# Antibody variants against a HicB-like antitoxin

The target was a HicB-like antitoxin from an Oxalobacteraceae toxin-antitoxin system, possibly a single domain of it.

Target sequence: MYYPLYVWKDSGSAYGATFPDLPGVNTAADEIEDLPAMAQEAVECMYDGEDSMPPASPIEHWKDSKDYQSGFWMLIDINLAQIPRKNHRTT

Starting antibody Fv: VH: QVQLVQSGAEVKKPGASVKVSCKGSGYTSDNYLIHWVRQAPGQRLEWIGEIYVPIEWTKYNQKFKGRVTLTVDISASTAYMELSSLRSEDTAVYYCARSPQPGPLAGAFDIWGQGTLVTVSS VL: DVVMTQSPLSLPVTPGEPASISCRSSQSMSSRSATMYLNWYLQKPGQSPQLLIYGASNRASGVPDRFSGSGSGTDFTLKISRVEAEDVGVYYCMQSFASPYTFGQGTKVEIK

This is the structural model for those sequences.
């Protein structure tokens, strides 16, 4: 499922990123090309073992929010069907 | 100035429920979470859960699943935590806290309410 | 659950001297992701917690320069370069990279 990822870069060298539809899911990368992998990891950390996730919004849904005016957007394909269960809870 | 103001102290008997309110003011954004955190006497802080205000999406610490309900009245800028089937070990100060979304402060609790003492005693 | 372990749990200091508090997580992430999810709070006596450090190393608004954070992976440090009387209270680290969010035990800083 494709989620819009909001990406920003301040005066530093790293990119910060958040999913407006996935509360509390934040990530960063030194290179923009690494953001998809870092974003997938962040979703797994927050939603591993959960029954459901919030639905994805169209990218234009957030366009008028004051909070999303100083960066840019990526669409990230998040693999929800195969999120691995953490084995340490069962062992 | 962003502020969170909580309802007053509560005294409850075991088996009862409590509903604590958290009223926000001075917000400049529609996109934030309200978290609930408690602190029993002499104990560490313990995260109870969160509500994502724009879509009213809730997420709970598994420890409290089935006993806690988080809600929000967006028009009143007020979040609520209801904890049921109270036990003596639920005696604690209950805090609400905000985390912004998006930005570098996401996942951090930048504004806290003053706390609400809930006492559960026979 | 991710366990956050602080050391020391009690830290008596003389005003003007440095202080250092460590926090270790039971789970490691890639270093960049873990640093974005590590926060420090100060709870002064009789007060609510207040945010000091976010993203392992960034000072929150209004936090003096004497506070600094560092670390990555599983090991994080909060430093106070010169402790002042107003710095007394309990310091907590918190991780927000995995649900449930968890806090360290707290480190009580007090004046000798």
């Amino acid at each position: 499922m494709y989620y819009p990822l909001y990406v920003w870069k301040d005066s530093g060298s790293a990119y910060g990123a958040t999913f407006p539809d996935l509360p509390g899911v934040n990530t960063a990368a030194d290179e923009i090309e690494d953001l998809p992998a870092m974003a997938q990891e962040a979703v797994e950390c927050m939603y591993d073992g959960e029954d459901s996730m919030p639905p994805a919004s169209p990218i234009e849904h957030w366009k008028d929010s004051k909070d999303y005016q100083s960066g840019f957007w990526m669409l990230i394909d998040i693999n929800l069907a195969q999120i691995p269960r953490k084995n340490h809870r069962t062992t | 100035q962003v502020q969170l103001v909580q309802s007053g102290a509560e005294v409850k008997k075991p088996g009862a429920s409590v509903k604590v309110s958290c009223k926000g003011s001075g917000y400049t954004s529609d996109n934030y979470l309200i978290h609930w955190v408690r602190q029993a006497p002499g104990q560490r802080l313990e995260w109870i859960g969160e509500i994502y205000v724009p879509i009213e999406w809730t997420k709970y610490n598994q420890k409290f699943k089935g006993r806690v309900t988080l809600t929000v009245d967006i028009s009143a800028s007020t979040a609520y935590m209801e904890l049921s089937s109270l036990r003596s070990e639920d005696t604690a100060v209950y805090y609400c806290a905000r985390s912004p979304q998006p930005g570098p402060l996401a996942g951090a609790f930048d504004i806290w309410g003053q706390g609400t003492l809930v006492t559960v005693s026979s | 659950d991710v366990v956050m372990t602080q050391s020391p749990l009690s830290l008596p200091v003389t005003p003007g001297e440095p202080a250092s508090i460590s926090c270790r997580s039971s789970q490691s992430m890639s270093s960049r992701s873990a640093t974005m999810y590590l926060n420090w709070y100060l709870q002064k006596p009789g007060q609510s917690p207040q945010l000091l450090i976010y993203g392992a190393s960034n000072r929150a608004s209004g936090v003096p320069d004497r506070f600094s954070g560092s670390g990555s992976g599983t090991d994080f440090t909060l430093k106070i370069s010169r402790v002042e009387a107003e710095d007394v209270g309990v310091y907590y680290c918190m991780q927000s990279f995995a649900s449930p969010y968890t806090f360290g035990q707290g480190t009580k800083v007090e004046i000798k």

All structures and binding changes below were computational predictions, not experimental observations. H: and L: mark the antibody's heavy and light chains, target residues carry no prefix, and numbering is sequential along each chain.

In the starting design, H:Pro102 of CDR-H3 sat against Tyr6, Thr18, Asp67 and Tyr68, while H:Gln101 made hydrogen bonds beside it. H:Leu33 and H:Tyr52 covered Pro23, and H:Lys59 paired with Glu50. The light chain lay along the strand around Asn26 and reached the helix bearing Cys45 and Met46.

## Candidate 1

With H:p.Ser29Phe and H:p.Gln101Met, predicted target engagement was comparable to that of the parent sequence (the best design so far), which was kept. H:Phe29 lost serine's hydrogen bond to Asp67. H:Met101 exchanged hydrogen bonds with Thr18, Phe19 and Gly24 for contact with Trp62. The pose shifted, and new H:Pro102 contacts may have compensated.

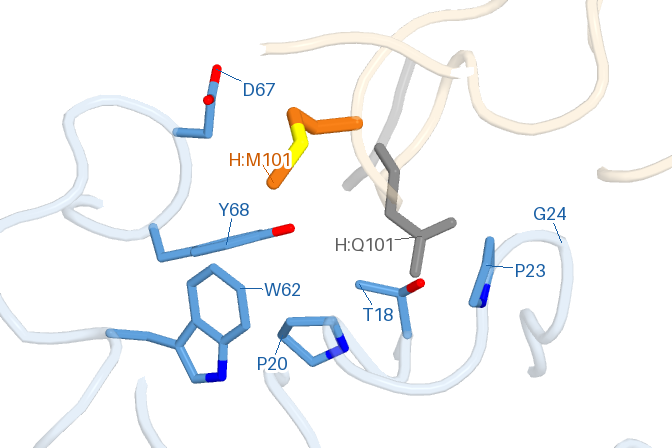
H:p.Gln101Met is shown with the old side chain gray, the new one orange, and target residues, including Thr18 and Trp62, blue. In every panel, a dashed line is a polar contact in that particular model; the discussion ignores those that don't recur across predictions.

## Candidate 2

With H:p.Ser29Tyr and H:p.Tyr52Met installed, the antibody was modelled as an equivalent binder. H:Tyr29 gave up the Asp67 hydrogen bond, and H:Met52 left Pro20 but still covered Pro23. New CDR-L3 contacts with Cys45 and Met46 perhaps offset these losses.

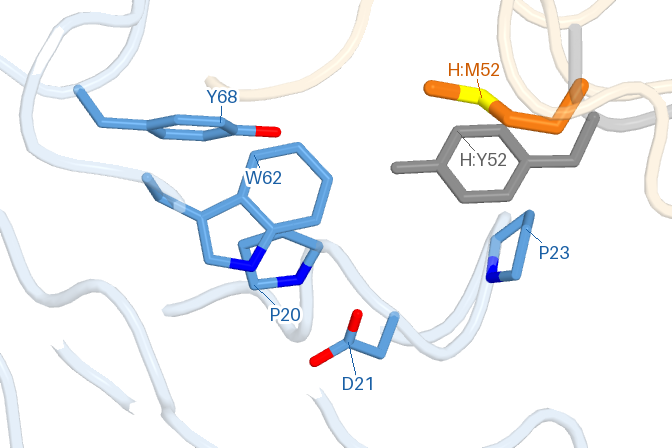
H:p.Tyr52Met is shown with Pro20 and Pro23.

## Candidate 3

The parent sequence was matched in predicted binding by H:p.Ser29Arg with L:p.Arg32Lys. H:Arg29 rested against Asp67 in place of a hydrogen bond. L:Lys32, still positively charged, preserved the salt bridge to Asp30.

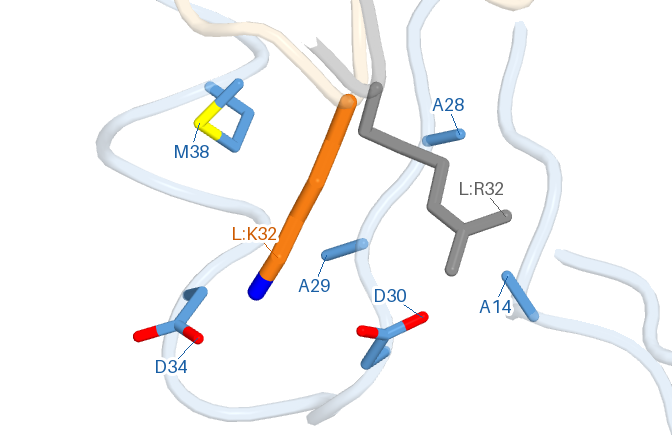
L:p.Arg32Lys is shown with Ala28 and Asp30.

## Candidate 4

For H:p.Asn31Gln with L:p.Tyr37Phe, computed affinity stayed level with the parent sequence. H:Gln31 touched Asp67 and Tyr68 but lacked asparagine's hydrogen bonds to Ser65 and Asp67. L:Phe37, having no hydroxyl, lost its bond to the Asn26 backbone while lying against Asn26 and Thr27. These hydrogen bonds appeared replaceable.

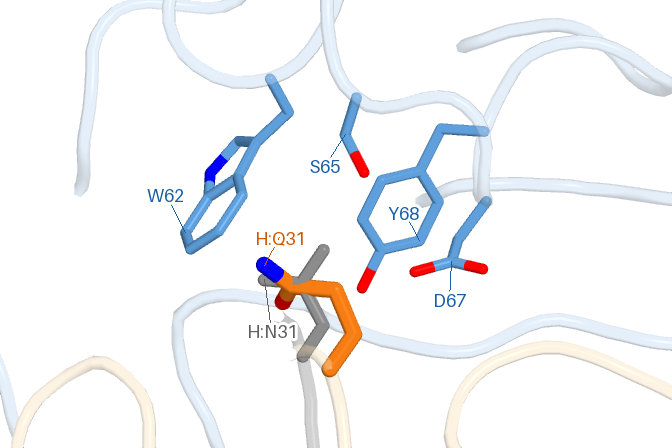
H:p.Asn31Gln is shown with Ser65, Asp67 and Tyr68.

## Candidate 5

H:p.Gln101Met and L:p.Ala98Met had little net effect on predicted engagement. H:Met101 replaced glutamine's hydrogen bonds with packing against Thr18 and Pro20, apparently a fair exchange. In CDR-L3, alanine had grazed Cys45 and Met46, whereas the longer L:Met98 found no lasting partner.

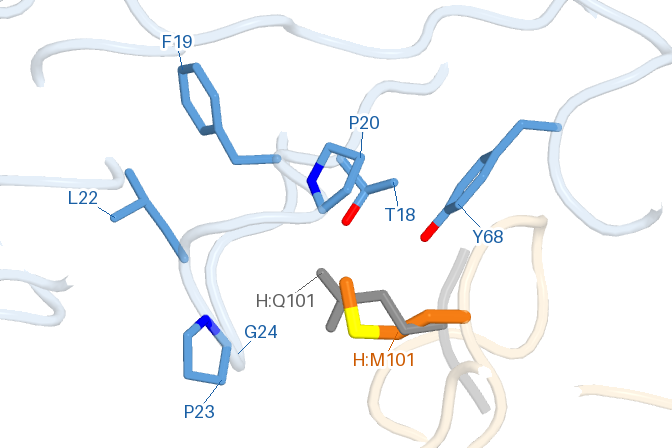
H:p.Gln101Met is shown with Thr18, Pro20 and Gly24.

## Candidate 6

Carrying H:p.Leu33His and H:p.Gly103Phe, the antibody was predicted to be an inferior binder. H:Leu33 had covered Pro23, and H:Gly103 had just reached Trp8. The complex could not be modelled reliably, so no new contacts explained the decline. A polar ring beside proline, or added bulk in CDR-H3, may have fitted poorly.

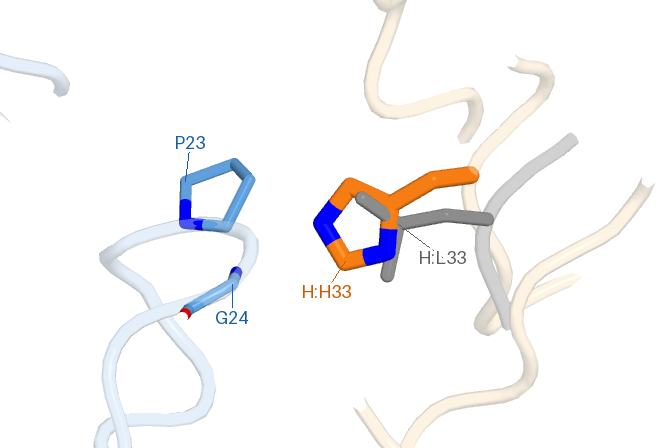
H:p.Leu33His is shown with Pro23 and Gly24.

## Candidate 7

H:p.Gly107Asp with L:p.Ser30Tyr matched the parent sequence in modelled binding. H:Gly107 had brushed Asn26, and the aspartate only brushed Met46. Neither L:Ser30 nor its replacement held the target, so both sites seemed peripheral.

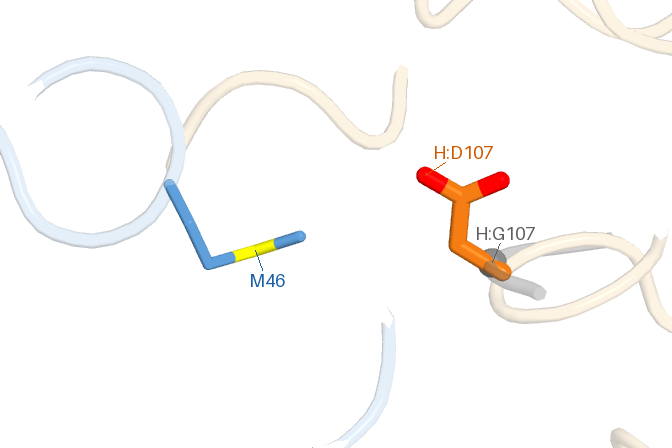
H:p.Gly107Asp is shown with Met46, the old binder superimposed on the new pose.

## Candidate 8

The expected affinity of H:p.Pro102Asp with L:p.Arg32Glu remained about level. H:Asp102 kept only Thr18 and Tyr68 of proline's partners, and L:Glu32 replaced a salt bridge with a negative charge near Asp30. CDR-H1 also lost hydrogen bonds. New CDR-L3 contacts with Cys45 and Met46 possibly balanced this unfavorable chemistry.

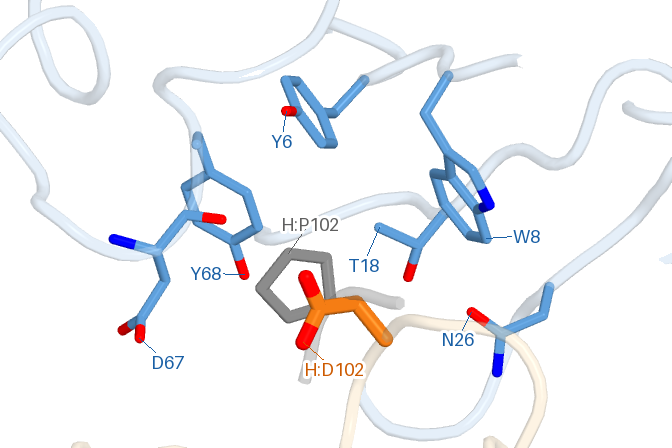
H:p.Pro102Asp is shown with Tyr6, Thr18 and Tyr68.

## Candidate 9

H:p.Ile55Arg and L:p.Met36Arg improved predicted engagement, and both entered the parent sequence. In CDR-H2, isoleucine had scarcely reached Asp21 and Pro54, whereas the longer H:Arg55 lay against Trp62. L:Arg36 kept methionine's Ala28 contact and added a salt bridge to Asp10. Greater reach and positive charge plausibly suited this acidic target, although the mutations' contributions were not separated.

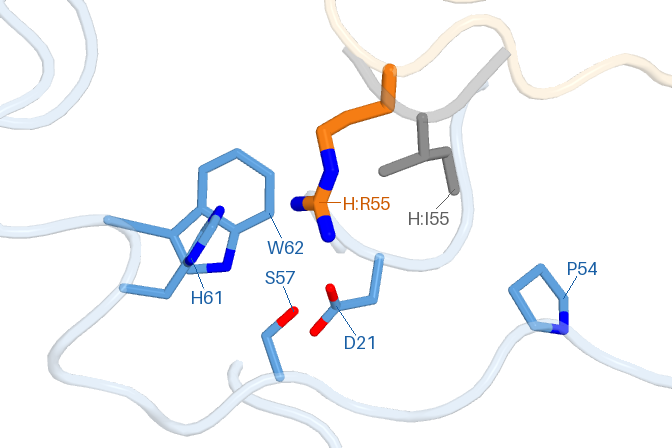
H:p.Ile55Arg is shown with Asp21, Pro54 and Trp62.

## Candidate 10

With H:p.Leu33Thr and L:p.Ser33Gly installed, the antibody was modelled as a poorer binder. The shorter H:Thr33 nearly lost Pro23, and L:Gly33 surrendered most of serine's contact with Thr27 and Ala28. CDR-H1 hydrogen bonds to Lys66 and Asp67 also disappeared. Trimming these side chains probably loosened the fit.

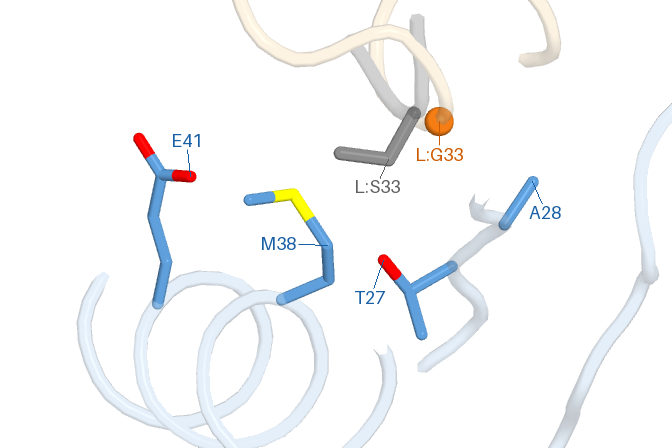
L:p.Ser33Gly is shown with Thr27 and Ala28.

## Candidate 11

H:p.Pro102Leu with the reversion L:p.Arg36Met equalled the parent sequence in predicted binding. H:Leu102 kept proline's contacts with Tyr6, Trp8, Asp67 and Tyr68, as suits a nonpolar residue on a largely aromatic patch. L:Met36 retained Ala28 but lost the Asp10 salt bridge, suggesting that this bridge was dispensable.

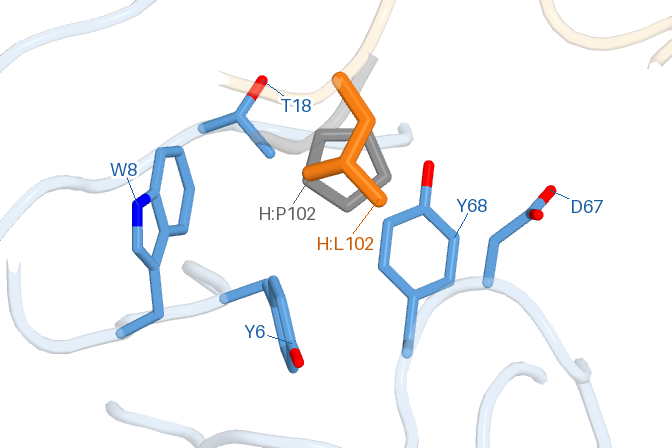
H:p.Pro102Leu is shown with Tyr6, Trp8 and Tyr68.

## Candidate 12

For H:p.Lys59Met with L:p.Tyr101Leu, computed affinity rose, and both mutations were carried forward. H:Met59 gave up lysine's Glu50 salt bridge and its bond to the Met46 backbone, but now packed against Tyr47 as well as Met46. L:Leu101 stayed on Met46 without tyrosine's hydrogen bond to Gly24. This hydrophobic part of the helix seemed to favor nonpolar partners, which cost less to remove from water.

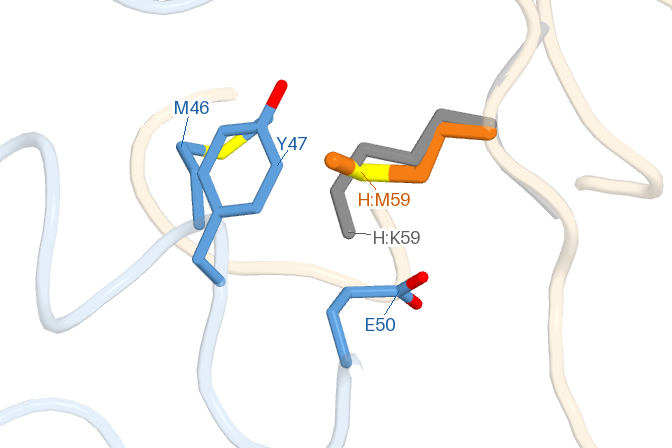
H:p.Lys59Met is shown with Met46, Tyr47 and Glu50.

## Candidate 13

H:p.Thr28Gln and H:p.Asp30Tyr left predicted engagement comparable to the parent sequence. Both CDR-H1 positions disengaged, losing backbone hydrogen bonds to Lys66 and Asp67, respectively. H:Asn31 gained a bond to Tyr68 and H:Leu33 reached Gly24, perhaps compensating.

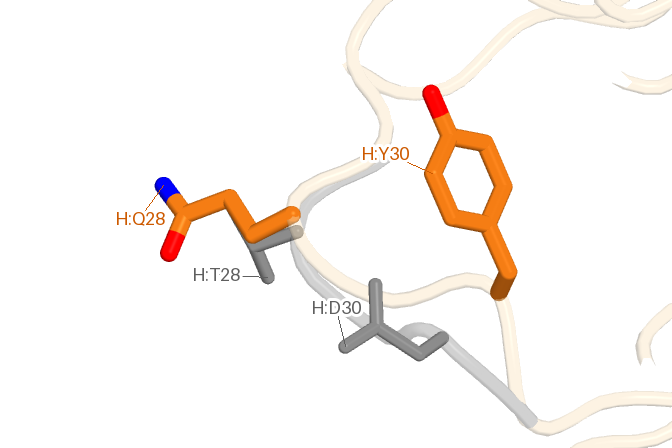
H:p.Thr28Gln and H:p.Asp30Tyr are shown with the old binder superimposed on the new pose and no target residue near enough to draw.

## Candidate 14

With the reversions H:p.Arg55Ile and H:p.Met59Lys, the antibody was predicted to bind less well. In the parent sequence, H:Arg55 now formed a salt bridge with Asp21 and hydrogen bonds with Ser57 and His61, whereas isoleucine merely grazed Pro23. H:Lys59 regained its bond to the Met46 backbone but lost the packing against Met46 and Tyr47. At least one of H:Arg55 and H:Met59 therefore seemed important.

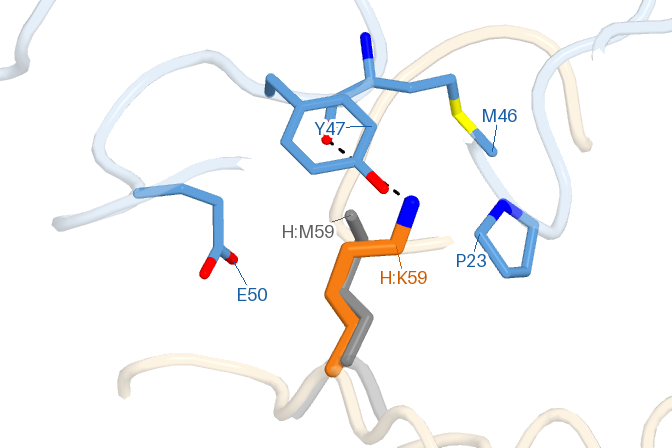
H:p.Met59Lys is shown with Met46, Tyr47 and Glu50.

## Candidate 15

H:p.Pro54Leu with L:p.Tyr37Asn outperformed the parent sequence in modelled binding and replaced it. Neither H:Pro54 nor H:Leu54 made steady contact with the target. L:Tyr37 had rested on Asn26 and Thr27 and bonded to the Thr27 backbone, while the compact L:Asn37 bonded to the Asn26 backbone. These contacts did not clearly explain the gain, though removing proline might have relaxed CDR-H2.

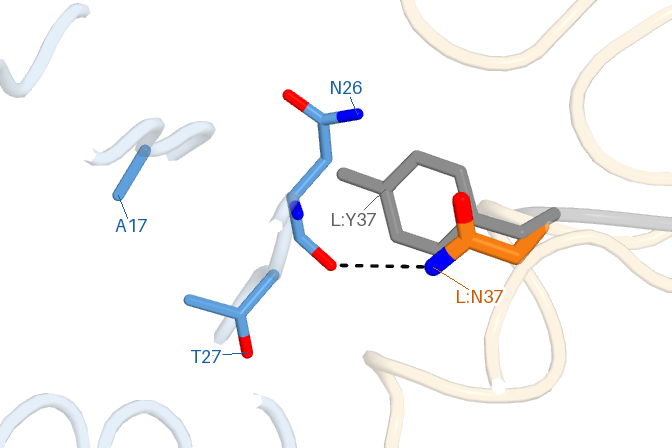
L:p.Tyr37Asn is shown with Asn26 and Thr27.

## Candidate 16

For L:p.Ser33Trp with L:p.Ser96His, expected affinity sank below that of the parent sequence. L:Trp33 traded serine's Thr27 hydrogen bond for broad contact across strand and helix, including a bond to Glu41. L:His96, like serine, only skimmed the target. Meanwhile H:Gln101 lost Gly24, L:Met29 lost Glu41 and L:Arg32 lost Ala14, so the added bulk may have disturbed the wider fit.

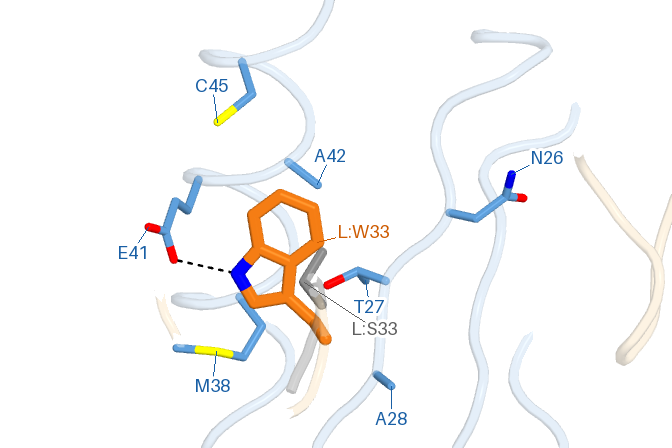
L:p.Ser33Trp is shown with Thr27, Glu41 and Cys45.

## Candidate 17

H:p.Pro102Val and L:p.Ala98Ile gave comparable predicted engagement, and the parent sequence was kept. H:Val102 retained Tyr6 and Tyr68 while exchanging Asp67 for Trp8 and Thr18. L:Ile98 touched Cys45, as alanine had. Additional H:Gln101 hydrogen bonds possibly offset the withdrawal of L:Met29 from the helix.

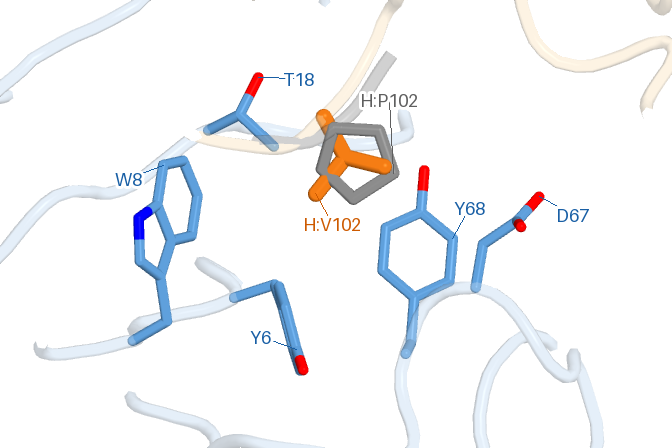
H:p.Pro102Val is shown with Tyr6, Trp8, Thr18 and Tyr68.

## The overall best design and the target's preferences

Candidate 15 was best overall, with a confidently modelled interface and far better predicted binding than the start. It carried H:p.Pro54Leu, H:p.Ile55Arg, H:p.Lys59Met, L:p.Met36Arg, L:p.Tyr37Asn and L:p.Tyr101Leu.

Final sequence: VH: QVQLVQSGAEVKKPGASVKVSCKGSGYTSDNYLIHWVRQAPGQRLEWIGEIYVLREWTMYNQKFKGRVTLTVDISASTAYMELSSLRSEDTAVYYCARSPQPGPLAGAFDIWGQGTLVTVSS VL: DVVMTQSPLSLPVTPGEPASISCRSSQSMSSRSATRNLNWYLQKPGQSPQLLIYGASNRASGVPDRFSGSGSGTDFTLKISRVEAEDVGVYYCMQSFASPLTFGQGTKVEIK

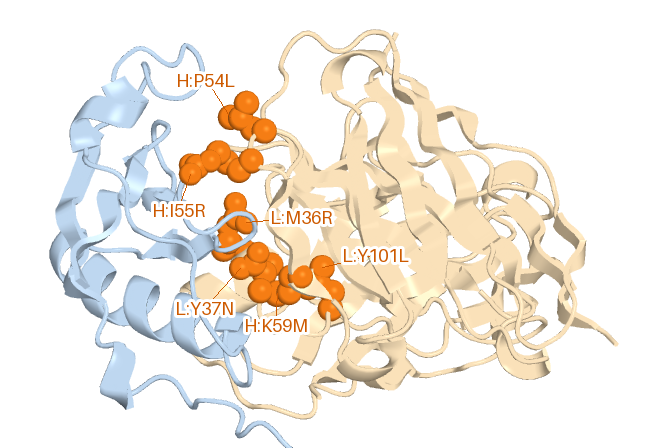
The final complex is shown with the target pale blue, the binder pale orange, and side chains that differ from the start as orange spheres.

Because mutations came in pairs, preferences at single positions remained inferences. The predictions favored nonpolar cover for the target's hydrophobic patches: H:Met59 and L:Leu101 on Met46, and H:Leu33, H:Tyr52 and H:Trp57 around Pro23. H:Pro102 met Tyr6 and Tyr68, though leucine, valine and even aspartate were tolerated there. The favored designs also had the long, positive H:Arg55, despite its lack of steady contact in the final model, and small hydrogen-bonding residues, L:Ser33 and L:Asn37, along the strand at Asn26 and Thr27.

Individual hydrogen bonds to Asp67 and the salt bridge to Asp30 appeared negotiable. The predictions disfavored combinations that replaced H:Leu33 with a polar residue, changed L:Ser33 to glycine or tryptophan, added bulk at H:Gly103 or L:Ser96, or gave up H:Arg55 and H:Met59 together.